# A nanobody against a bacterial bAvd-like protein

The surface that this nanobody covered was mostly helical. One helix offered tyrosines, a lysine and a histidine, another offered a run of leucines around a glutamate, and a phenylalanine lay near the start of the chain. That surface belonged to our target, a bacterial bAvd-like domain-containing protein.

The target sequence was: MNNDFTQNLPIVQRIYGFYKTFHSYLGKFPKSEKYTLGQTIESNTLKMLEEILLVGNSSIDPSLKKDKLILASSKLDLIKLLIRLSYDIKAIDQKGYIALEEMLQEIGKMLGGWIRSIKV

The starting nanobody was: QVQLQESGGGLVQAGGSLKLSCTASGLTGYILIAGWFRQIARKKREFVASIASSDNNTNYLDSVKGRFIISRDDAKNTLYLQMNSLKPEDTAVYYCAAVLLYYGSDDLTLSDYWGQGTQVTVSS

In silico complex, binder last:
Amino acid sequence: MNNDFTQNLPIVQRIYGFYKTFHSYLGKFPKSEKYTLGQTIESNTLKMLEEILLVGNSSIDPSLKKDKLILASSKLDLIKLLIRLSYDIKAIDQKGYIALEEMLQEIGKMLGGWIRSIKV
Amino acid sequence: QVQLQESGGGLVQAGGSLKLSCTASGLTGYILIAGWFRQIARKKREFVASIASSDNNTNYLDSVKGRFIISRDDAKNTLYLQMNSLKPEDTAVYYCAAVLLYYGSDDLTLSDYWGQGTQVTVSS
């Protein structure tokens, strides 16, 4: 059976990997931030993943695809900001911040390259 | 154990309509996206339509856009595909699919699930 939603999109595996890694750090969040800042990061990561899945396995209008990918890029920017905030308020340590930031930078390179490849 | 079951296929004349249903049972975790694929004889399975869980945003194969409408009813764990203005080239086995994010034994898991398919035949 063909797994067309997930296995033909390397960026999906990278976003999933980030979510999984972040979820492991979320267990260490102070209670006051876990159900606010932490949940916001997870929620926006899931929304970004959904946006990528919507466009990744379809022959859709290039302009619409580009718009949806730009929306995903906006969510990535927010997630980067919230991960930095998590470090600034000490919800994650420096090791966690560096690991998560490296994953987000890789996702950003892939997403940016994909957006640039779309000819409208 | 997650199972997806399609129904509503059949024989219809060109220009006609059908509504497919896909009922999920045994759901665990979070559905990220659900959709429909089809397999025309002797060809690879192709994407038809999808709907995202968080905002119901949709996407369609260009050749069905404006004719097919994907929707869902969360209370019934059911995904629908309304197929209007059917053409002979829409003849295929239609499969529903979903991507789930769930907690397995010790780890978070991302998995695809597929139904068994339902035949749609459009006669000229």
């Amino acid at each position: 059976m063909n797994n067309d939603f997930t296995q033909n999109l390397p960026i999906v595996q990278r976003i999933y990997g980030f979510y999984k890694t972040f979820h492991s750090y979320l267990g260490k969040f102070p209670k006051s931030e876990k159900y606010t800042l932490g949940q916001t990061i997870e929620s926006n990561t899931l929304k970004m993943l959904e946006e990528i899945l919507l466009v990744g396995n379809s022959s859709i209008d290039p302009s619409l695809k580009k718009d949806k990918l730009i929306l995903a890029s906006s969510k990535l920017d927010l997630i980067k900001l919230l991960i930095r905030l998590s470090y600034d308020i000490k919800a994650i340590d420096q090791k966690g911040y560096i690991a998560l930031e490296e994953m987000l930078q890789e996702i950003g390179k892939m997403l940016g390259g994909w957006i640039r490849s779309i000819k409208v | 154990q997650v199972q997806l079951q399609e129904s509503g296929g059949g024989l219809v004349q060109a220009g006609g309509s059908l509504k497919l249903s896909c009922t999920a049972s045994g759901l665990t975790g979070y559905i990220l996206i659900a959709g429909w694929f089809r397999q025309i004889a002797r060809k690879k399975r192709e994407f038809v339509a999808s709907i995202a869980s968080s905002d119901n945003n949709t996407n369609y194969l260009d050749s069905v856009k404006g004719r097919f409408i994907i929707s869902r009813d969360d209370a019934k764990n059911t995904l629908y595909l309304q197929m209007n203005s059917l053409k002979p080239e829409d003849t295929a086995v239609y499969y529903c699919a979903a991507v789930l994010l769930y907690y397995g034994s010790d780890d978070l898991t991302l998995s695809d699930y597929w139904g068994q398919g339902t035949q749609v035949t459009v006669s000229s």

Every structure and every shift in binding here came from computation, not measurement. Residues are numbered sequentially along each chain, without an antibody numbering scheme. A script chose the substitutions and made them on the best design so far, which I'll call the baseline.

## CDR2 and CDR3 at the two helices

The first design combined S53→R in CDR2 with L110→A in CDR3. The serine had only grazed the target's E50, while the leucine had rested against the target's Y16. What the pair produced, in the prediction, was much weaker binding.

The variant could not be placed reliably on the target, so I have no new contacts to describe. Trimming leucine to alanine may have uncovered the tyrosine ring, or the long arginine may have fitted poorly. We cannot separate the two, and neither was kept.

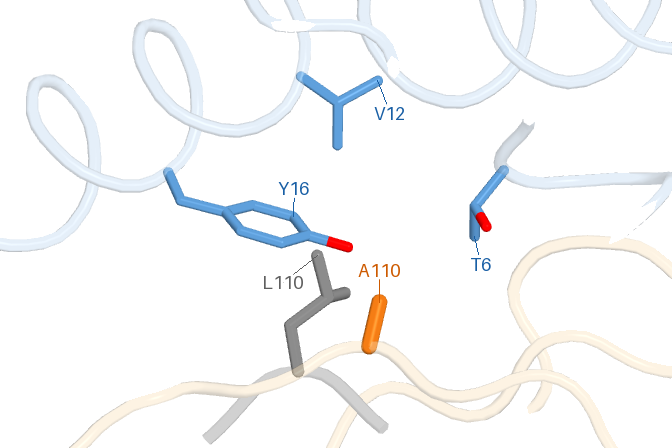
L110→A near the target's T6, V12 and Y16, with the old side chain in gray, the new one in orange and target residues in blue. Here and below, any dashes link polar atoms that lie close in one sampled model; some don't hold up in repeat predictions, and the text doesn't count them.

## CDR1 and the leucine patch

Next came Y30→R and I33→V, both in CDR1. The tyrosine had touched the target's L46 and hydrogen-bonded to its E50, and the isoleucine had lain against the target's F5, L53 and L54. In terms of predicted binding, this design was an improvement over the baseline, and both substitutions were carried forward.

The arginine stayed against L46 without the hydrogen bond, and the valine kept the isoleucine's partners while adding E50. Elsewhere, the binder's V99 reached the target's L53, and hydrogen bonds formed from binder N59 to target K68 and from the backbone of binder T109 to target Y16. A positive charge near E50 may have helped, or the smaller valine may have let the binder settle closer.

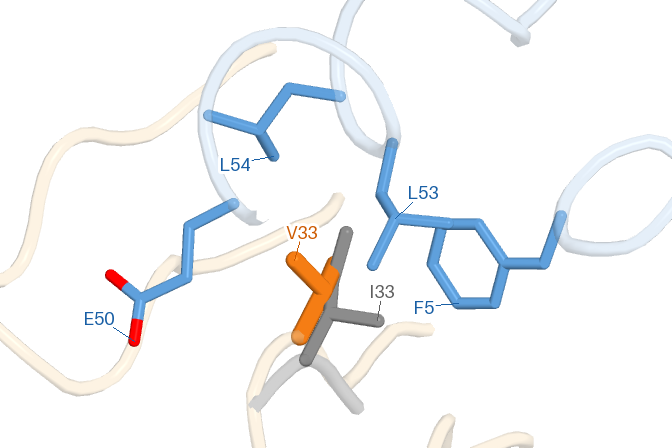
I33→V beside the target's F5, E50, L53 and L54.

## The target's N-terminal segment

Near the end of CDR3, D112→Q replaced an aspartate that had touched and hydrogen-bonded to the target's T6. According to the prediction, this variant bound the target better than the baseline, and it took over that role.

The glutamine lay against the target's D4 and F5 and hydrogen-bonded to the backbone of F5. Plausibly, a longer, neutral amide could reach that backbone while sparing the binder a negative charge near the acidic D4.

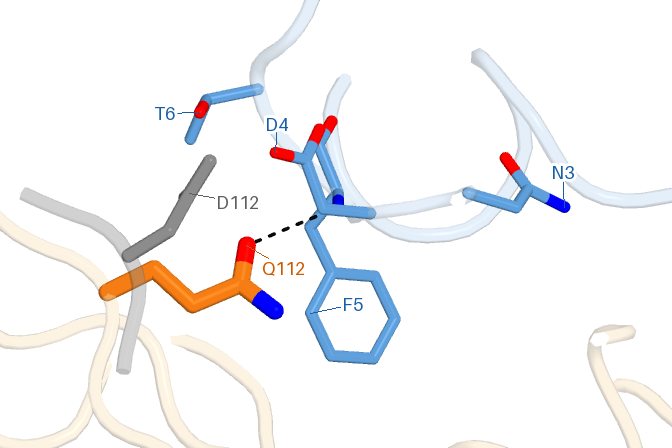
D112→Q alongside the target's N3, D4, F5 and T6.

## Around the target's F5, L53 and L54

In CDR2, A52→K changed a small residue that had nestled against the target's E50 and L54. After this substitution, the binder was expected to bind far more loosely, so the alanine stayed.

No trustworthy arrangement of the complex emerged. You might expect a lysine to welcome a nearby glutamate, but charge pairing needs room, and a space that suited a methyl group probably could not take so long a chain.

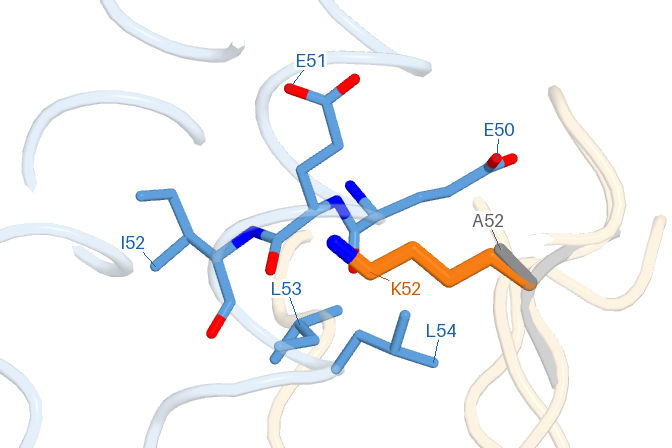
A52→K, laid onto the earlier design's pose, with the target's E50, E51, L53 and L54.

Back in CDR1, A34→S altered an alanine that had only brushed the target's F5. What it produced, where the target was concerned, was essentially unaltered predicted binding, and the baseline stood.

The serine brushed F5 just as lightly, while the binder's S54 lost touch with the target's K47. The added hydroxyl apparently found little to do at the interface.

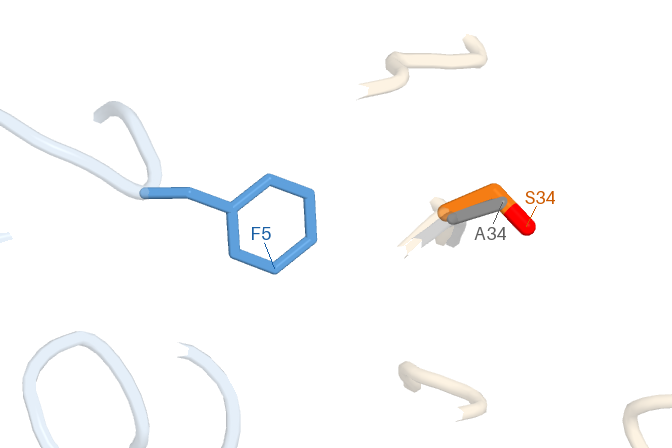
A34→S and the target's F5.

Another design paired V33→F in CDR1 with S50→I in CDR2. The valine had sat among the target's F5, E50, L53 and L54, and the serine had also touched F5. In terms of computed binding, this was a long step backward from the baseline, and it was dropped.

The prediction gave no dependable placement for the binder. Both substitutions added bulk around the same target phenylalanine, so crowding seems likely, although either could have been responsible.

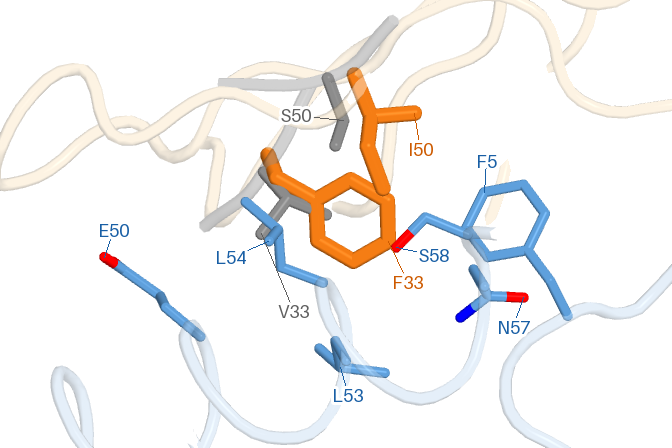
V33→F and S50→I among target residues including F5, E50, L53 and L54.

## The target's K20 and the helix bearing E50

Within CDR3, V99→Y came together with D107→P. The valine had contacted the target's F5 and L53, and the aspartate had formed a salt bridge with the target's K20. According to the prediction, this variant bound far worse than the baseline, which remained in place.

Its position on the target was too uncertain for contacts to be read. Tyrosine may have been too large for the valine's space, while proline would have removed the charge and restricted the loop's backbone.

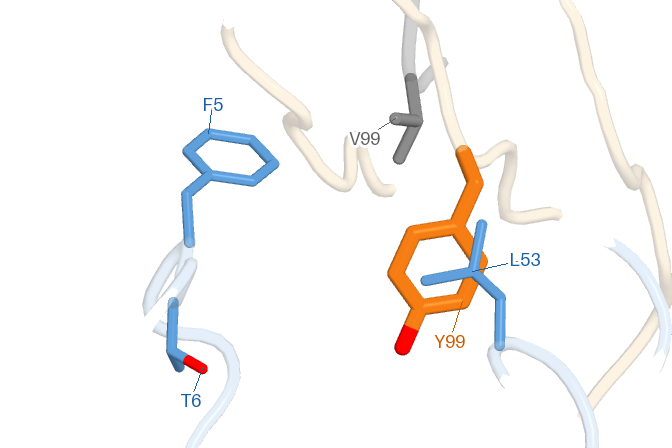
V99→Y near the target's F5, T6 and L53.

Then L32→I in CDR1 was combined with D107→S in CDR3. The leucine had leaned on the target's L49 and L53, and the aspartate, again, had paired with the target's K20. After these substitutions, the modelled binder likely held on much more loosely, and neither was retained.

The isoleucine still met L49 and L53 and also touched the target's E50, but the serine scarcely reached K20. The lost salt bridge is the more obvious explanation, though a cost from isoleucine's different branching cannot be excluded.

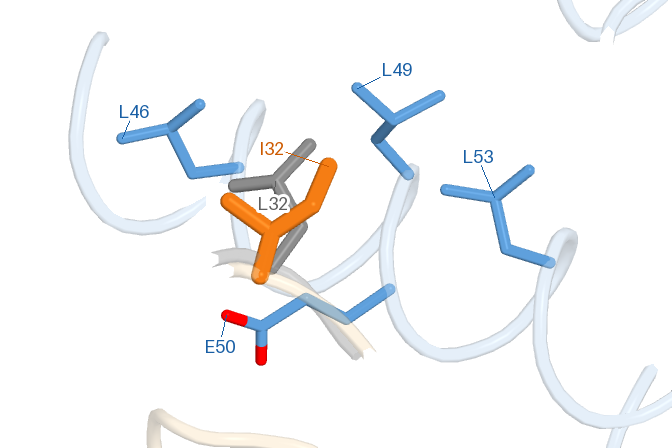
L32→I with the target's L46, L49, E50 and L53.

S54→G removed a CDR2 side chain. This serine had touched the target's K47 and hydrogen-bonded to its E50 through both backbone and hydroxyl. What the substitution produced was weaker predicted binding, so the serine was kept.

Glycine preserved only the backbone bond. The hydrogen bond from binder N59 to target K68 also disappeared, as did a close approach between like charges on binder D55 and target E51. That relief apparently did not make up for the lost bonds and glycine's extra flexibility.

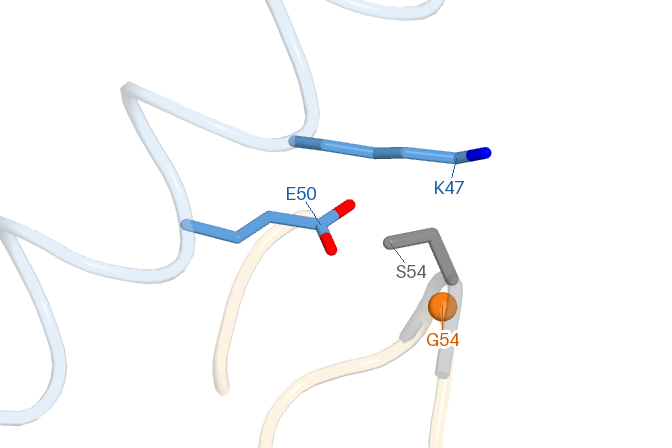
S54→G next to the target's K47 and E50.

The following design joined L32→Q in CDR1 to S50→P in CDR2. The leucine had lain against the target's L49 and L53, and the serine against its F5. In terms of modelled binding, this was a large step back from the baseline, and it went no further.

The glutamine made only glancing contact with the target's L46, E50 and L53, and the proline met the target's L54 instead of F5. The binder's framework gained contacts with the target's N3 and F5, while binder S54 left target K47. A polar amide was probably a poor partner for the leucine patch, but proline could also have disturbed the strand leading into the CDR2 loop.

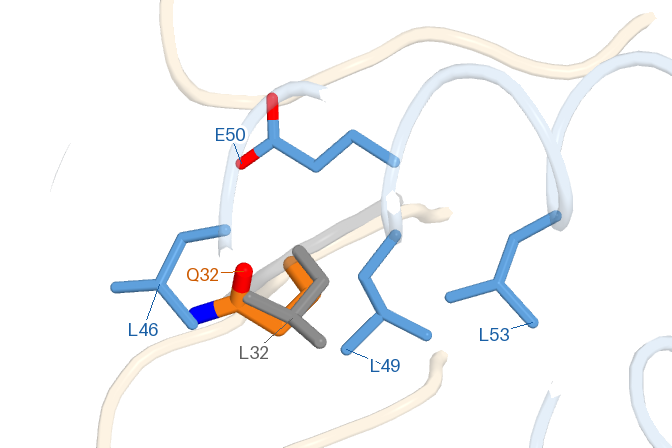
L32→Q facing the target's L46, L49, E50 and L53.

## CDR3 from the target's F5 to its tyrosines

L101→I rearranged a CDR3 side chain that had rested on the target's Y16 and Y19. According to the prediction, the variant bound the target worse than the baseline, and the leucine stayed.

The isoleucine kept both tyrosines and added the target's L46, and the binder's Y103 came to lie against the target's H23. These contacts do not explain the loss. Perhaps branching next to the backbone suited this spot less well than leucine's shape did.

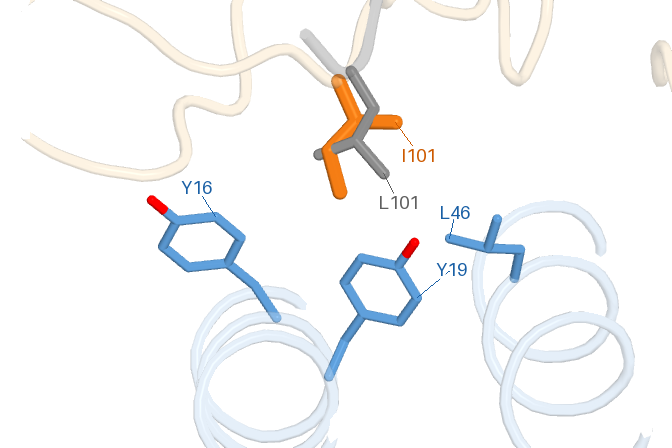
L101→I with the target's Y16, Y19 and L46.

V99→Y then appeared on its own, replacing the CDR3 valine that had touched the target's F5 and L53. After this substitution, the binder was predicted to bind far more loosely, and the baseline was unchanged.

Once more there was no credible model of the complex. The tyrosine was therefore enough to cause a large loss, probably through its bulk, which means its earlier pairing with D107→P told us little about the proline.

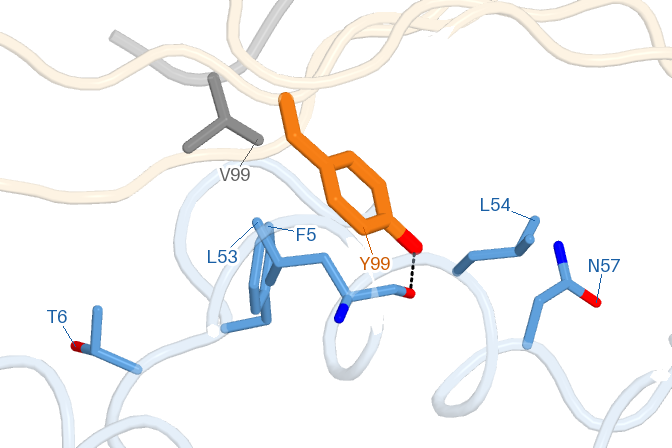
V99→Y amid the target's F5, T6, L53, L54 and N57.

Farther along CDR3 came L108→I. The leucine had contacted the target's Y16, Y19 and K20, and its backbone had hydrogen-bonded to Y16. What this substitution produced, in the computation, was tighter binding, and the design became the baseline.

The isoleucine kept the backbone bond and stayed against Y19 and K20, but its side chain traded Y16 for the target's H23. The binder's Y103 now touched and hydrogen-bonded to Y19, while its T109 lost the backbone bond to Y16. Reaching along the helix toward H23 may have seated the loop better.

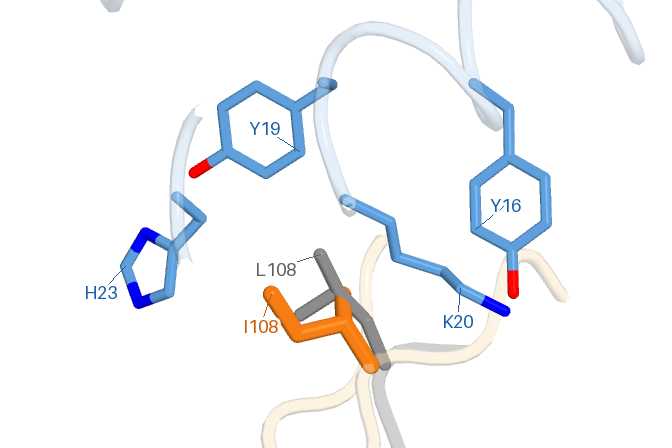
L108→I beside the target's Y16, Y19, K20 and H23.

L101→M returned to the CDR3 leucine that had lain on the target's Y16 and Y19. In terms of expected binding, it was a step backward from the baseline and was set aside.

The methionine touched Y19 and the target's L46 but let go of Y16. Since isoleucine at this position had kept Y16 and also fared worse, I would infer that leucine's particular shape mattered more than any single contact.

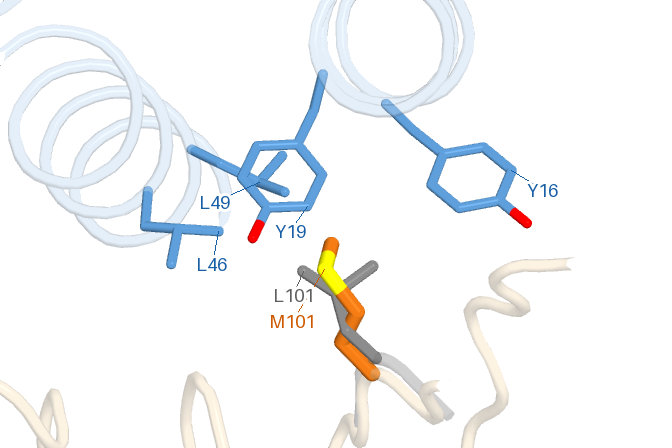
L101→M near the target's Y16, Y19, L46 and L49.

## CDR1 and CDR2 at the end of the leucine-rich helix

G35→Y in CDR1 arrived with N59→S in CDR2. The glycine had hardly reached the target's F5, while the asparagine had hydrogen-bonded to the backbone of the target's L54 and touched its I60. According to the prediction, this variant bound better than the baseline, and both substitutions were adopted.

The tyrosine lay against F5 and hydrogen-bonded to the backbone of the target's L53, whereas the serine only skimmed the target's L54, I60 and K68. The binder's V33 and S50 gave up F5, its F37 left the target's D4, and its Q112 gained a bond to the backbone of the target's N3. The ring plausibly filled space left open by glycine, but neither substitution was tried alone, so the credit belongs to the pair.

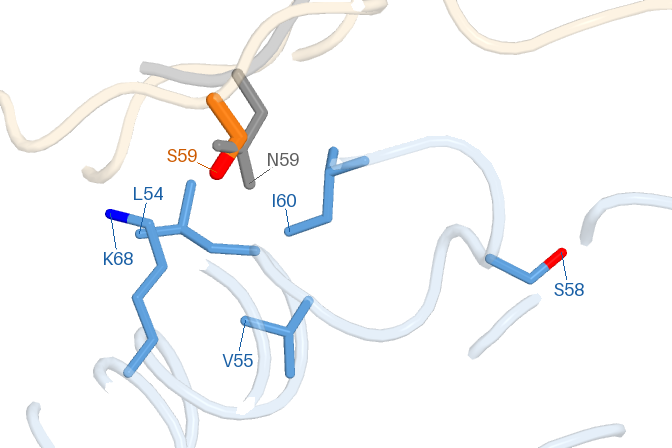
N59→S with target residues including L54, I60 and K68.

Y35→G in CDR1 was then coupled with A52→R in CDR2. The tyrosine had engaged the target's F5 and L53, and the alanine had sat against its E50 and L54. After these substitutions, the binder was expected to hold far more loosely, and both were discarded.

No binding arrangement could be trusted. Losing the ring may have contributed, but earlier baselines had managed with glycine there. Together with the lysine result, that suggests a long, charged side chain did not fit at binder position 52.

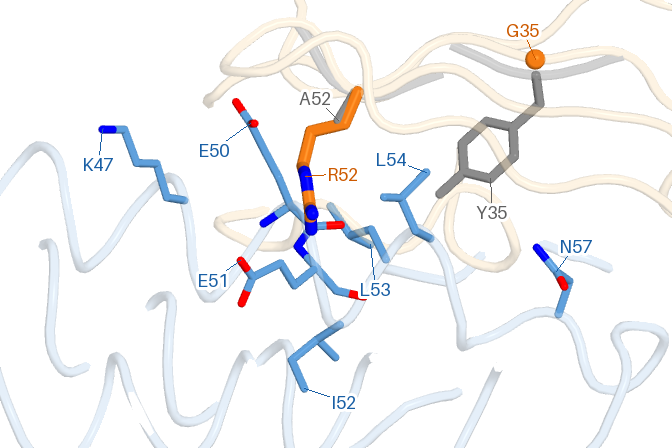
Y35→G and A52→R, laid onto the earlier design's pose, with target residues including E50, L53 and L54.

## CDR3 beside the target's Y19 and H23

I108→F put a ring where the CDR3 isoleucine had touched the target's Y19 and H23 and bonded through its backbone to the target's Y16. What it produced was predicted binding about equal to the baseline's, so the isoleucine remained.

The phenylalanine kept that bond and spread across the target's Y16, Y19, K20 and H23. Elsewhere, the binder's V33 and S50 gained contacts with target L54 and its R45 with target N3, while its A52 lost L54 and its Y103 lost Y19. These shifts may have cancelled out, with either hydrophobic side chain able to reach H23.

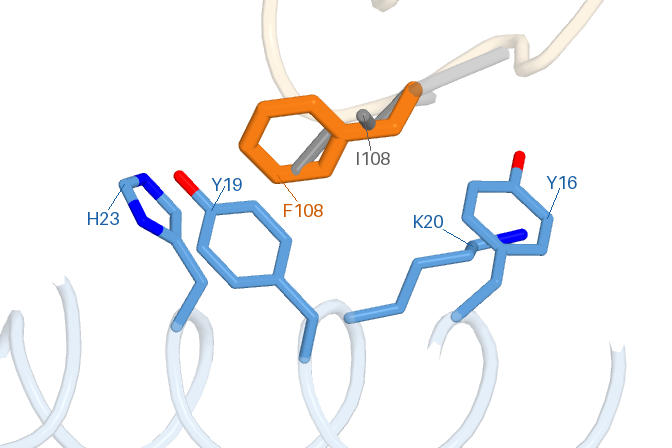
I108→F alongside the target's Y16, Y19, K20 and H23.

## The whole interface

The best design overall carried Y30→R, I33→V, G35→Y, N59→S, L108→I and D112→Q. It was predicted to bind far better than the starting nanobody, and its interface was modelled with confidence.

Its sequence was: QVQLQESGGGLVQAGGSLKLSCTASGLTGRILVAYWFRQIARKKREFVASIASSDNNTSYLDSVKGRFIISRDDAKNTLYLQMNSLKPEDTAVYYCAAVLLYYGSDDITLSQYWGQGTQVTVSS

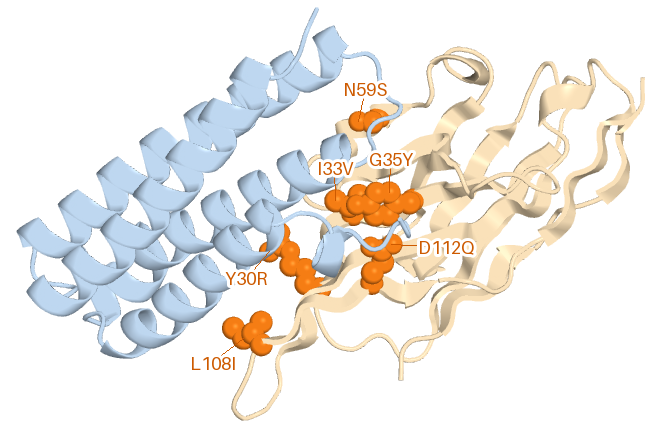
The whole final complex, with the target in pale blue, the binder in pale orange and the side chains that differ from the start as orange spheres.

So what did this target want? Over its F5 and leucine patch, the predictions favored closely fitted hydrophobic side chains: the binder's L32, V33, A52 and V99, joined by Y35 with its bond to the target's backbone. Around the target's E50 they favored hydrogen-bond donors, namely the binder's S54 and, less certainly, R30, which formed a salt bridge in the final model.

Along the tyrosine-bearing helix, the predictions favored leucine at binder position 101 and isoleucine or phenylalanine at 108. The binder's D107, paired with target K20, and its L110, against target Y16, seemed worth keeping, though neither was changed alone. At the target's N-terminal segment, neutral glutamine was preferred to aspartate at binder position 112.

The predictions went against long, charged residues at binder position 52, tyrosine at 99 and glycine at 54. On the evidence of paired substitutions only, they also discouraged added bulk at 33 and 50 and a polar residue at 32.